The target, a Fido domain-containing protein from Corynebacterium: MLVELACAVNQGCGDRITESGEPESYLGFTVDRASLESAVYAPFQLLSGHPRYASVFDRGATLTVHIAITHPFADGNKRTALIVGLTYLRLFSIHVRAPKGKEPDLATGEEGTQLMEYIVTHSANLDSVIAHTSRAFQRWADIDDLAQRYRQK

The starting design, a 71-residue minibinder: MKTLAEELDGKALSQEEFINILVDEYAENNGIDMDEFDFDSVTPSNVGNSIDGPLLILLKIAHKARKEKEQ

The predicted pose of the binder on its target:
């Protein structure tokens, strides 16, 4: 299911680029399916029978980091990676918000762009990058929670 | 409000098991009847910048997979 989701999300990104009418071949279904499968299974790895990533934020961060680093698509890998990770949080009813913006969409915002640039430039240390991303997602969720409390006044 | 993260913490579930539980809970909490919902209007080109677009796509994927199992 997550492989198909990532492909569909990437197709949405590519539709804005492929105005020439190119079909599914541009959308990256065949670029590196094995890498995409590995990336979306990474959050659910067991280590000696125990979940490697028990936290929702760690699992969402692992999705984003692995998709971004393995680059399974021809284009739109960073945006796809971020959207898929944030969608995973949303399945748990976890909403996020940028620190300085009132805009809810991190996928096109400055903070999302900065995070994705950090991930791809620090990819040599995978565990550190996952932890960094997980803390960013946690911080954005805390900001949204705080913002919702203020609106109730 | 209690999150699904607290209920699923520490469980050794497969990706498919996790996603099926989460999809059903999301649909229920948002009042989506997957048997009657118009998934034909949900396309990849509608994913834009909204996180809700990808959630609807995931529901569509899960619905299709369940329909294929019934055949």
């Amino acid at each position: 299911m997550l492989v198909e989701l990532a492909c569909a999300v990437n197709q949405g990104c590519g539709d804005r680029i492929t105005e020439s009418g190119e079909p599914e071949s541009y959308l990256g279904f065949t670029v590196d399916r094995a890498s995409l499968e590995s990336a979306v299974y990474a959050p659910f790895q067991l280590l000696s029978g125990h979940p490697r990533y028990a936290s929702v934020f760690d699992r969402g961060a692992t999705l984003t980091v692995h998709i971004a680093i393995t680059h399974p698509f021809a284009d739109g890998n960073k945006r796809t990676a971020l959207i898929v990770g944030l969608t995973y949080l949303r399945l748990f009813s976890i909403h996020v918000r940028a620190p300085k913006g009132k805009e809810p969409d991190l996928a096109t915002g400055e903070e999302g762009t900065q995070l994705m640039e950090y991930i791809v430039t620090h990819s040599a240390n995978l565990d550190s990058v996952i932890a960094h991303t997980s803390r960013a997602f946690q911080r954005w969720a805390d900001i949204d929670d705080l913002a919702q409390r203020y609106r109730q006044k | 409000m209690k999150t699904l993260a607290e209920e699923l913490d520490g469980k050794a579930l497969s990706q498919e098991e996790f996603i099926n539980i989460l999809v059903d809970e999301y649909a229920e909490n948002n009042g989506i009847d997957m048997d009657e919902f118009d998934f034909d209007s949900v396309t990849p080109s509608n994913v834009g910048n909204s996180i809700d677009g990808p959630l609807l796509i995931l529901l569509k994927i899960a619905h299709k997979a369940r329909k294929e199992k019934e055949q």

The site is largely helical and hydrophobic. The binder's third helix lays P54, L55, I57, L58 and I61 across a surface that includes target L5, A8, V9, I83, T87 and L91, with binder I51 and D52 beside target R90. Its second helix meets target M1, L2, Y41, F44, Y88 and F92. All structures and outcomes here are computed predictions, not measurements. Each variant edits the baseline, the best binder so far.

The first variant is V47K, at a binder loop valine that rests on target G12. Its predicted grip on the target is no tighter or looser than before, so the baseline stands. The lysine finds no lasting partner, while binder N49 takes up the contact with G12, which may make up for the valine.

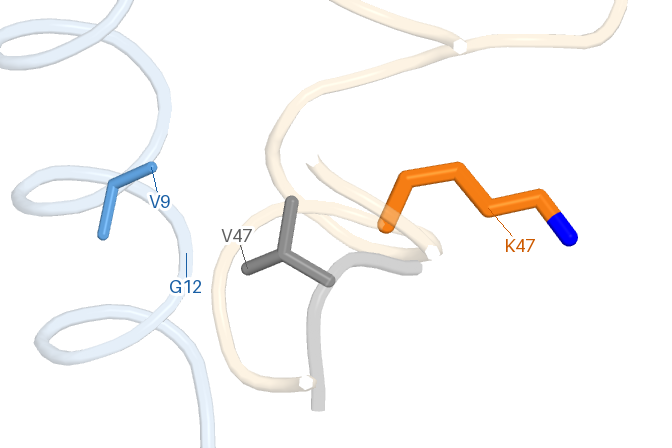
V47K near target V9 and G12, with the old side chain gray, the new one orange and target residues blue. These views use one predicted model apiece and draw its polar contacts as dashes; a bond that most other predictions lack is treated as absent in the text.

T43S/P54W changes a loop threonine with no regular contact and a third-helix proline lying on target V9, I83 and T87. In this variant the modelled bond with the target is stronger, and it becomes the baseline. W54 covers target A8, V9 and I83, while S43 only grazes target E22. A broad indole burying these small hydrophobic residues is the likelier cause, although neither edit is tested alone.

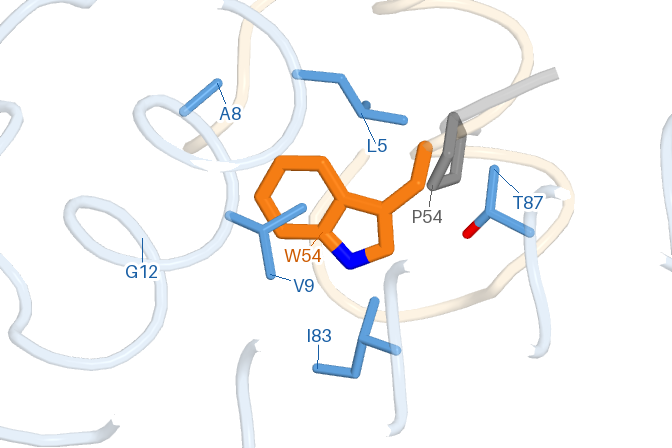
P54W among target L5, A8, V9, G12, I83 and T87.

A5L/I51H replaces a first-helix alanine on target F92 and a third-helix isoleucine on target L86, T87 and R90. After these edits the predicted affinity is about the same, and neither is kept. The leucine adds target V56 and L146. The histidine stays against L86 and R90 and hydrogen-bonds to T87, so it seems able to fill the isoleucine's place.

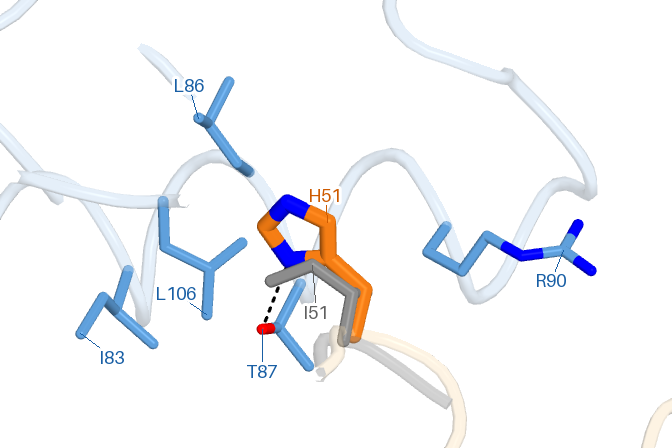
I51H beside target I83, L86, T87, R90 and L106.

D52K reverses the charge of a third-helix aspartate that forms a salt bridge with target R90. With it installed, the design is expected to be a superior binder, and it becomes the baseline. The lysine hardly meets R90, and binder A5 leaves target F92, so the contacts do not explain the gain. Possibly the bridge never repays the cost of desolvating its charges.

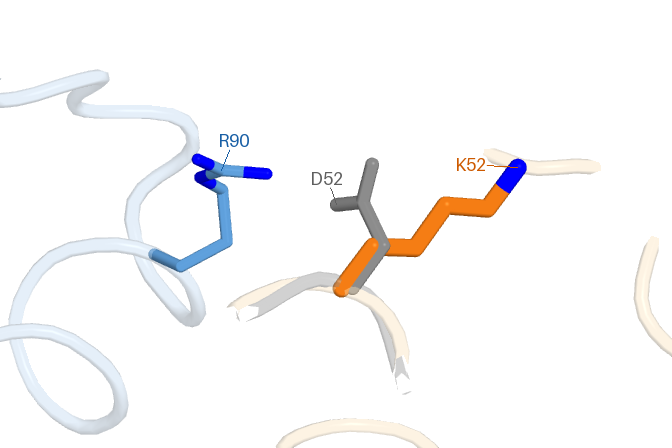
D52K next to target R90.

Y26M/L58W alters a second-helix tyrosine on target L91 and a third-helix leucine set among target M1, L5 and L91. Computed binding is far weaker, and the pair is dropped. The binder can no longer be placed reliably, so there are no new contacts to read. Tryptophan may be too large for the leucine's space, but losing the tyrosine could also matter.

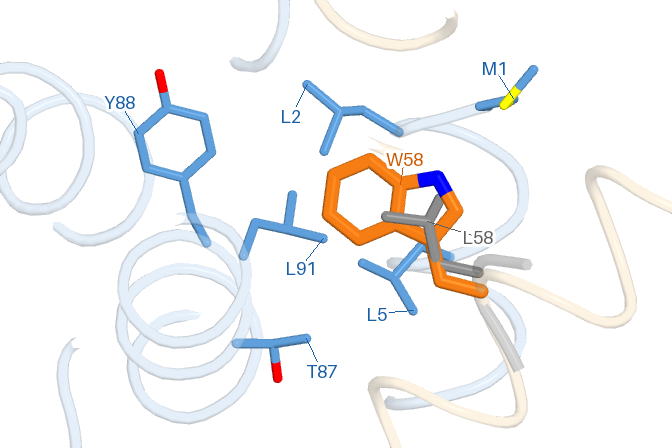
L58W with target M1, L2, L5, T87, Y88 and L91.

P44F/I51S takes a loop proline off target A8 and Y26, and the isoleucine off target I83, L86 and R90. This pair greatly weakens predicted affinity and is discarded. The binder shifts, its phenylalanine finds no stable partner, and the serine keeps only R90, whose positive charge now lies close to binder K52. Lost hydrophobic cover at 51 is plausible as a cause, perhaps compounded by that repulsion.

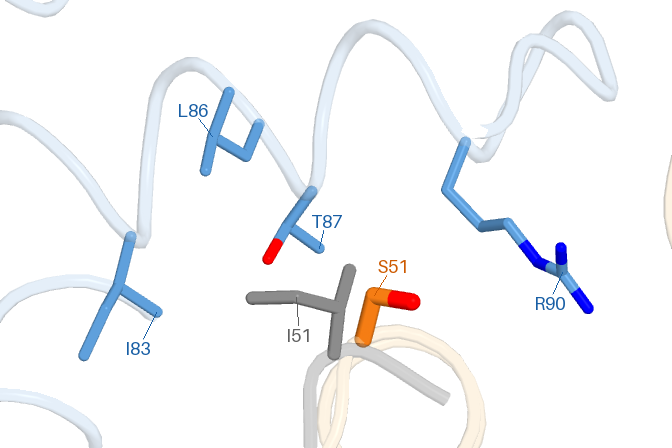
I51S beside target I83, L86, T87 and R90.

N20V/K52E edits a second-helix asparagine lying on target M1 and the lysine at the fringe of target R90. The modelled grip is looser than before, so the baseline holds. The glutamate restores the salt bridge, but the valine only skims M1, and binder I51 loses target I83 as the pose moves. Together with D52K, this suggests that an acid suits position 52 poorly, though N20V may share the blame.

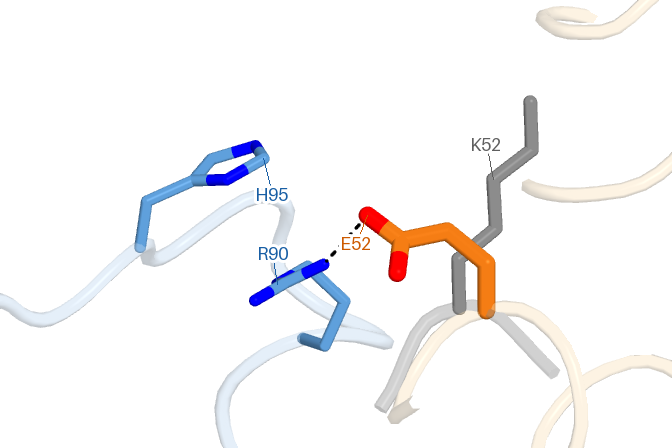
K52E with target R90 and H95.

Y26F/I61W removes the hydroxyl from the binder tyrosine on target L91 and enlarges a third-helix isoleucine touching target M1, E4, L5 and Y26. Here the predicted bond is much weaker than in the baseline, and the edits are set aside. The phenylalanine has no persistent contact, the tryptophan holds only E4, and the displaced binder's L58 comes off target L5. The indole probably fits badly where the compact isoleucine sits.

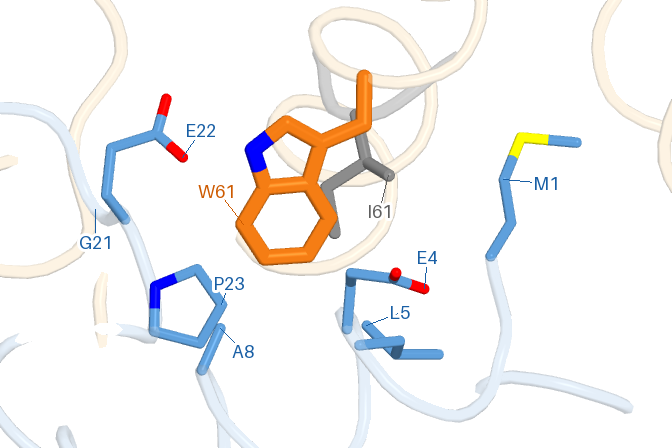
I61W near target M1, E4, L5, A8 and E22.

D9S/E16K replaces two binder acids, a loop aspartate brushing target H50 and P51 and a second-helix glutamate brushing target M1. Afterward the computed affinity is essentially unchanged, and so is the baseline. The serine hydrogen-bonds to the backbone of target A54, while the lysine remains marginal at M1. The new hydrogen bond may do little more than replace one to water.

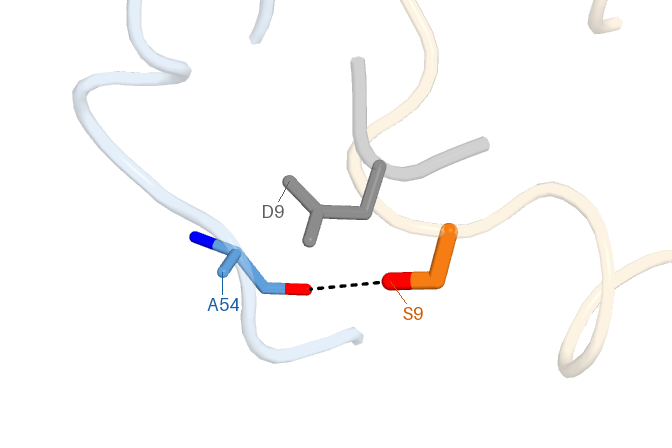
D9S near target A54, with the old binder laid onto the new pose.

M1Y/K60H changes the binder's first residue, just within reach of target K153, and a third-helix lysine that grazes target Y26. With both installed, the design is predicted to be an equivalent binder and is not adopted. Neither new ring settles on the target. The pose shifts, trading some packing for hydrogen bonds to the backbone of target A54 and L2, apparently an even exchange.

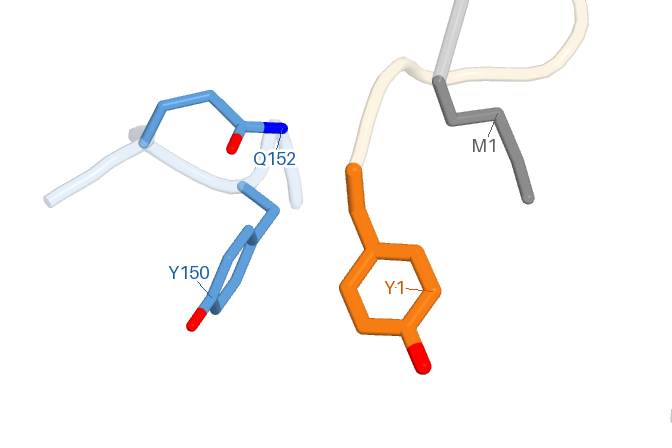
M1Y with target Y150 and Q152.

Q15P replaces a second-helix glutamine that lies against target Y41 and F44 and hydrogen-bonds to the backbone of target V40. Computed binding is about unaltered, and the glutamine stays. Proline gives up the hydrogen bond but still meets both aromatic rings, which suggests that covering them matters more here than the polar contact.

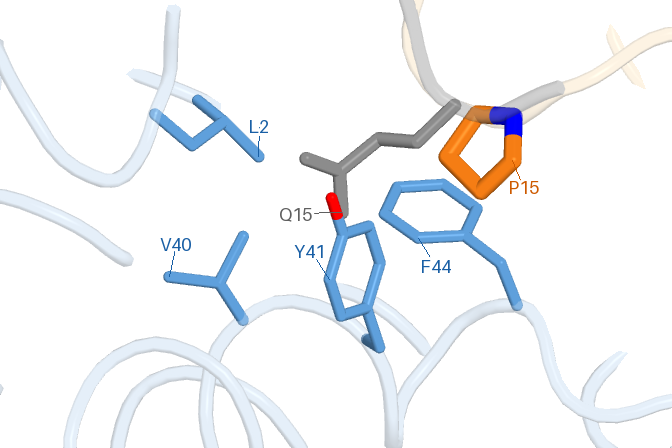
Q15P among target L2, V40, Y41 and F44.

L4V/I61M shortens a first-helix leucine on target F92 and exchanges the isoleucine on target M1, E4, L5 and Y26. The pair weakens predicted affinity and is not kept. The valine falls away from F92, and the methionine retains only E4 and L5, with binder A62 taking over target M1 in a shifted pose. Either loss of fit could be responsible.

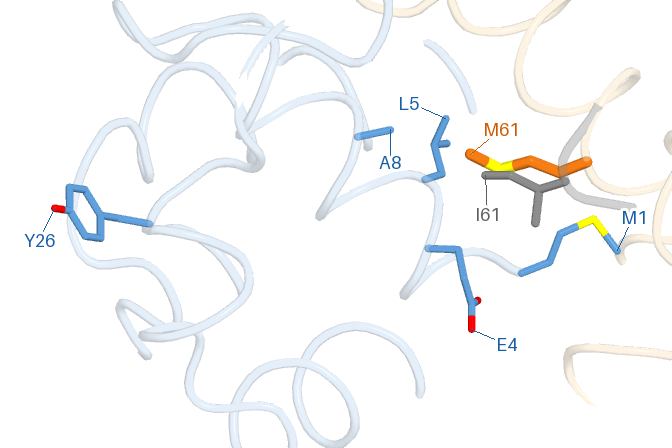
I61M with target M1, E4, L5, A8 and Y26.

A5L/I61N enlarges the alanine, now in faint contact with target A54 and R59, and puts an amide in place of that same isoleucine. The variant's expected grip is far looser, and the baseline remains. The leucine reaches target V56, F92 and Y150, but the binder moves and the asparagine merely skims target M1, E4 and L5. Since A5L is tolerated alongside I51H, suspicion falls on the loss of hydrophobic packing at 61.

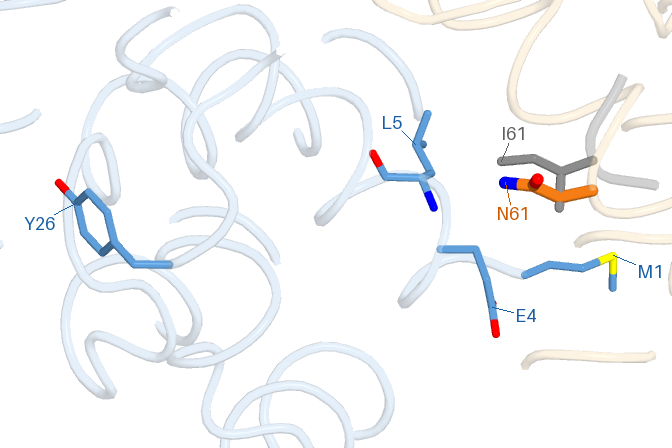
I61N with target M1, E4, L5 and Y26.

M1Q/E6D edits the binder's terminal methionine, which grazes target K153, and a first-helix glutamate with no regular partner. The modelled bond is about as strong as in the baseline, which is retained. Neither new residue engages the target, so both positions probably lie outside the working interface.

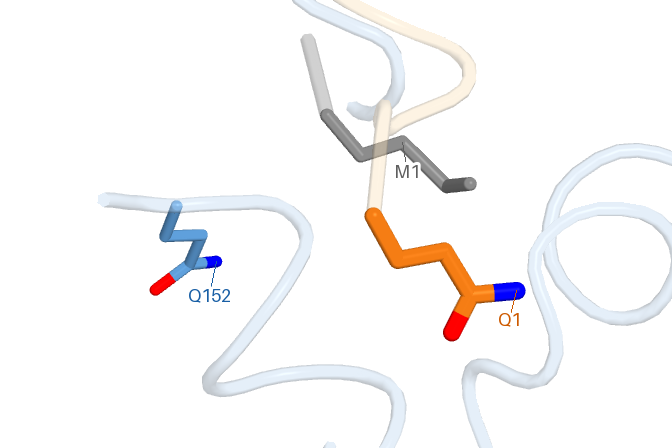
M1Q near target Q152.

P44I/I57M changes the loop proline on target A8 and Y26 and a third-helix isoleucine lightly touching target L5, A8 and Y26. After these edits predicted affinity stays level, and neither goes forward. The new isoleucine rests on target A8 and Q11, and the methionine remains peripheral. One modest hydrophobic contact seems to substitute for another.

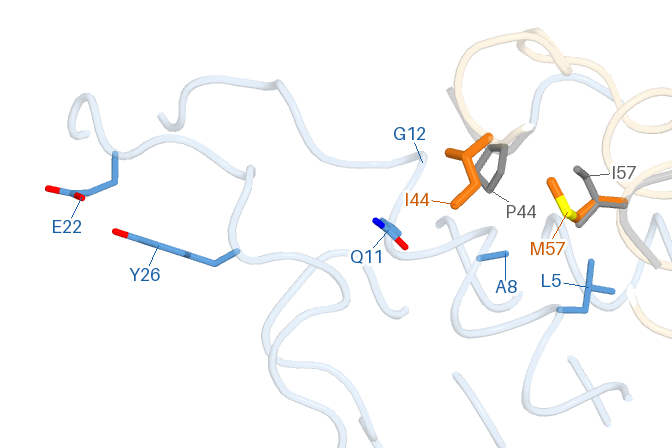
P44I and I57M near target L5, A8, Q11, G12, E22 and Y26.

N49H/I51N replaces a loop asparagine against target D105 and the isoleucine on target I83, L86 and R90. With these installed, the design is expected to be an inferior binder, and it is dropped. In the altered pose, the histidine only brushes target G12, and the asparagine only brushes R90. As with serine, a small polar residue at 51 appears to leave the hydrophobic patch uncovered, though the edit at 49 may contribute.

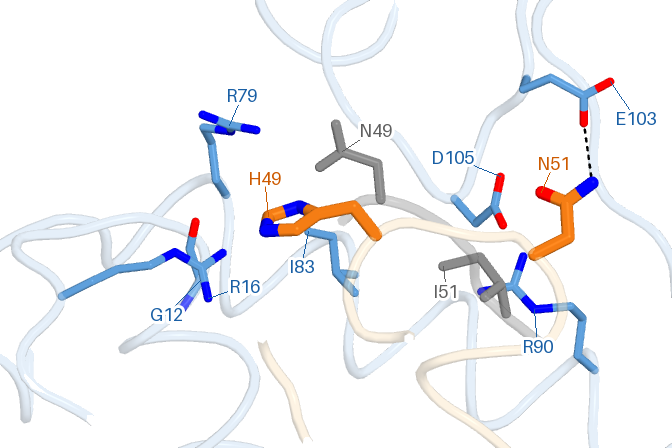
I51N and N49H with target G12, R79, I83, R90 and D105.

D9N/L22G neutralizes the loop aspartate at the edge of target H50 and P51 and removes a second-helix side chain lying on target L91 and F92. The pair greatly improves predicted affinity and becomes the baseline. The new residues do little directly, the asparagine grazing target A54 and S55 and the glycine L91 and F92. But the binder resettles, with its A5 on target V56, its L8 on target F92, and its G10 joined to target A54 by a backbone-to-backbone hydrogen bond, at the cost of some packing on target M1 and L91. Removing the leucine may allow a better seat. Similar contacts appear in variants that gain nothing, however, and the two edits are not separated.

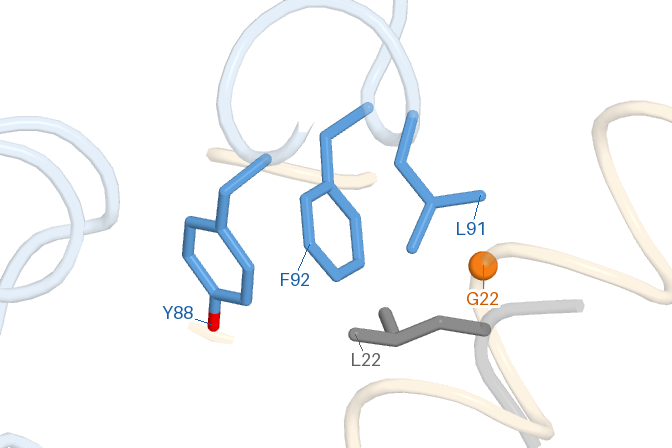
L22G beside target Y88, L91 and F92.

E16V/G22M replaces the glutamate, which now lies on target M1 and hydrogen-bonds to target Y41, and the glycine facing target L91 and F92. Computed binding is far weaker, so the baseline is kept. The valine loses the hydrogen bond and scarcely reaches M1. The methionine packs against L91 and F92, but binder L4 and L8 leave F92, and binder A5 moves from target V56 to F92. Bulk at 22 may disturb the first helix's seating, although the loss at 16 could matter as much.

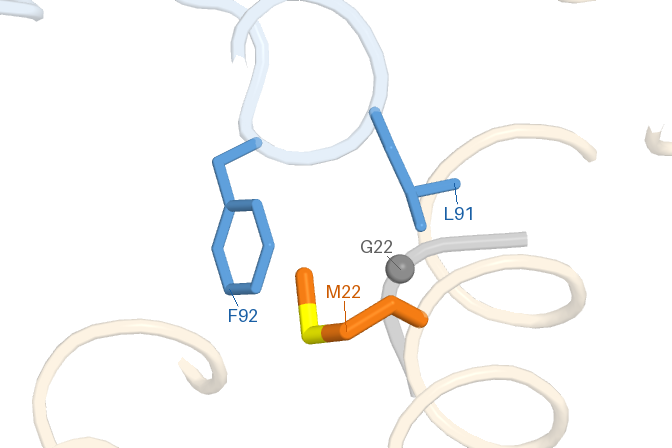
G22M beside target L91 and F92.

The best design overall carries D9N/L22G/T43S/D52K/P54W and is predicted to bind far better than the start, with a confidently modelled interface: MKTLAEELNGKALSQEEFINIGVDEYAENNGIDMDEFDFDSVSPSNVGNSIKGWLLILLKIAHKARKEKEQ

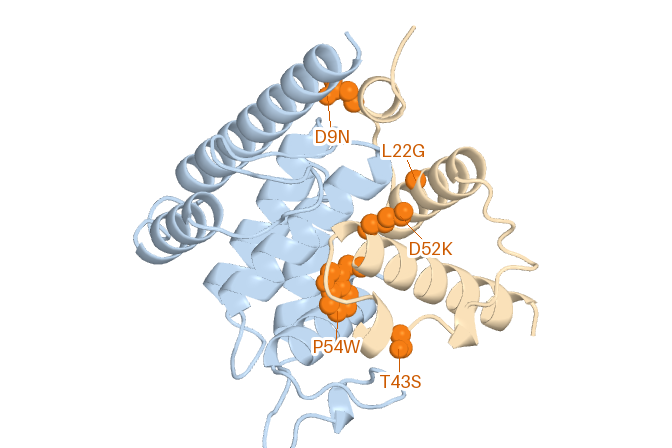
The final complex, with the target pale blue, the binder pale orange and side chains that differ from the start as orange spheres.

The predictions favor a hydrophobic face on the binder's third helix: I51 on target I83, L86, T87 and R90; a large aromatic at 54 over target A8, V9 and I83; L55 and L58 around target L91; and I61 against target M1, E4 and L5. Size seems to matter position by position. Histidine is tolerated at 51, but variants with small polar residues there fare worse, as do those with tryptophan at 58 or any tested replacement at 61, always with a second edit present. At 52 lysine is preferred to an acid, despite the salt bridge on offer from target R90.

On the second helix, the predictions favor Q15 covering target Y41 and F44, where proline also serves, with E16 hydrogen-bonded to target Y41, F18 on target F44 and R59, and I19 on target M1, L2 and Y88. They appear to favor avoiding bulk at 22, with binder L4 and L8 covering target F92, binder A5 on target V56, and the backbone of binder G10 paired with target A54. The edits tried at binder positions 1, 6, 47, 57 and 60 make little predicted difference.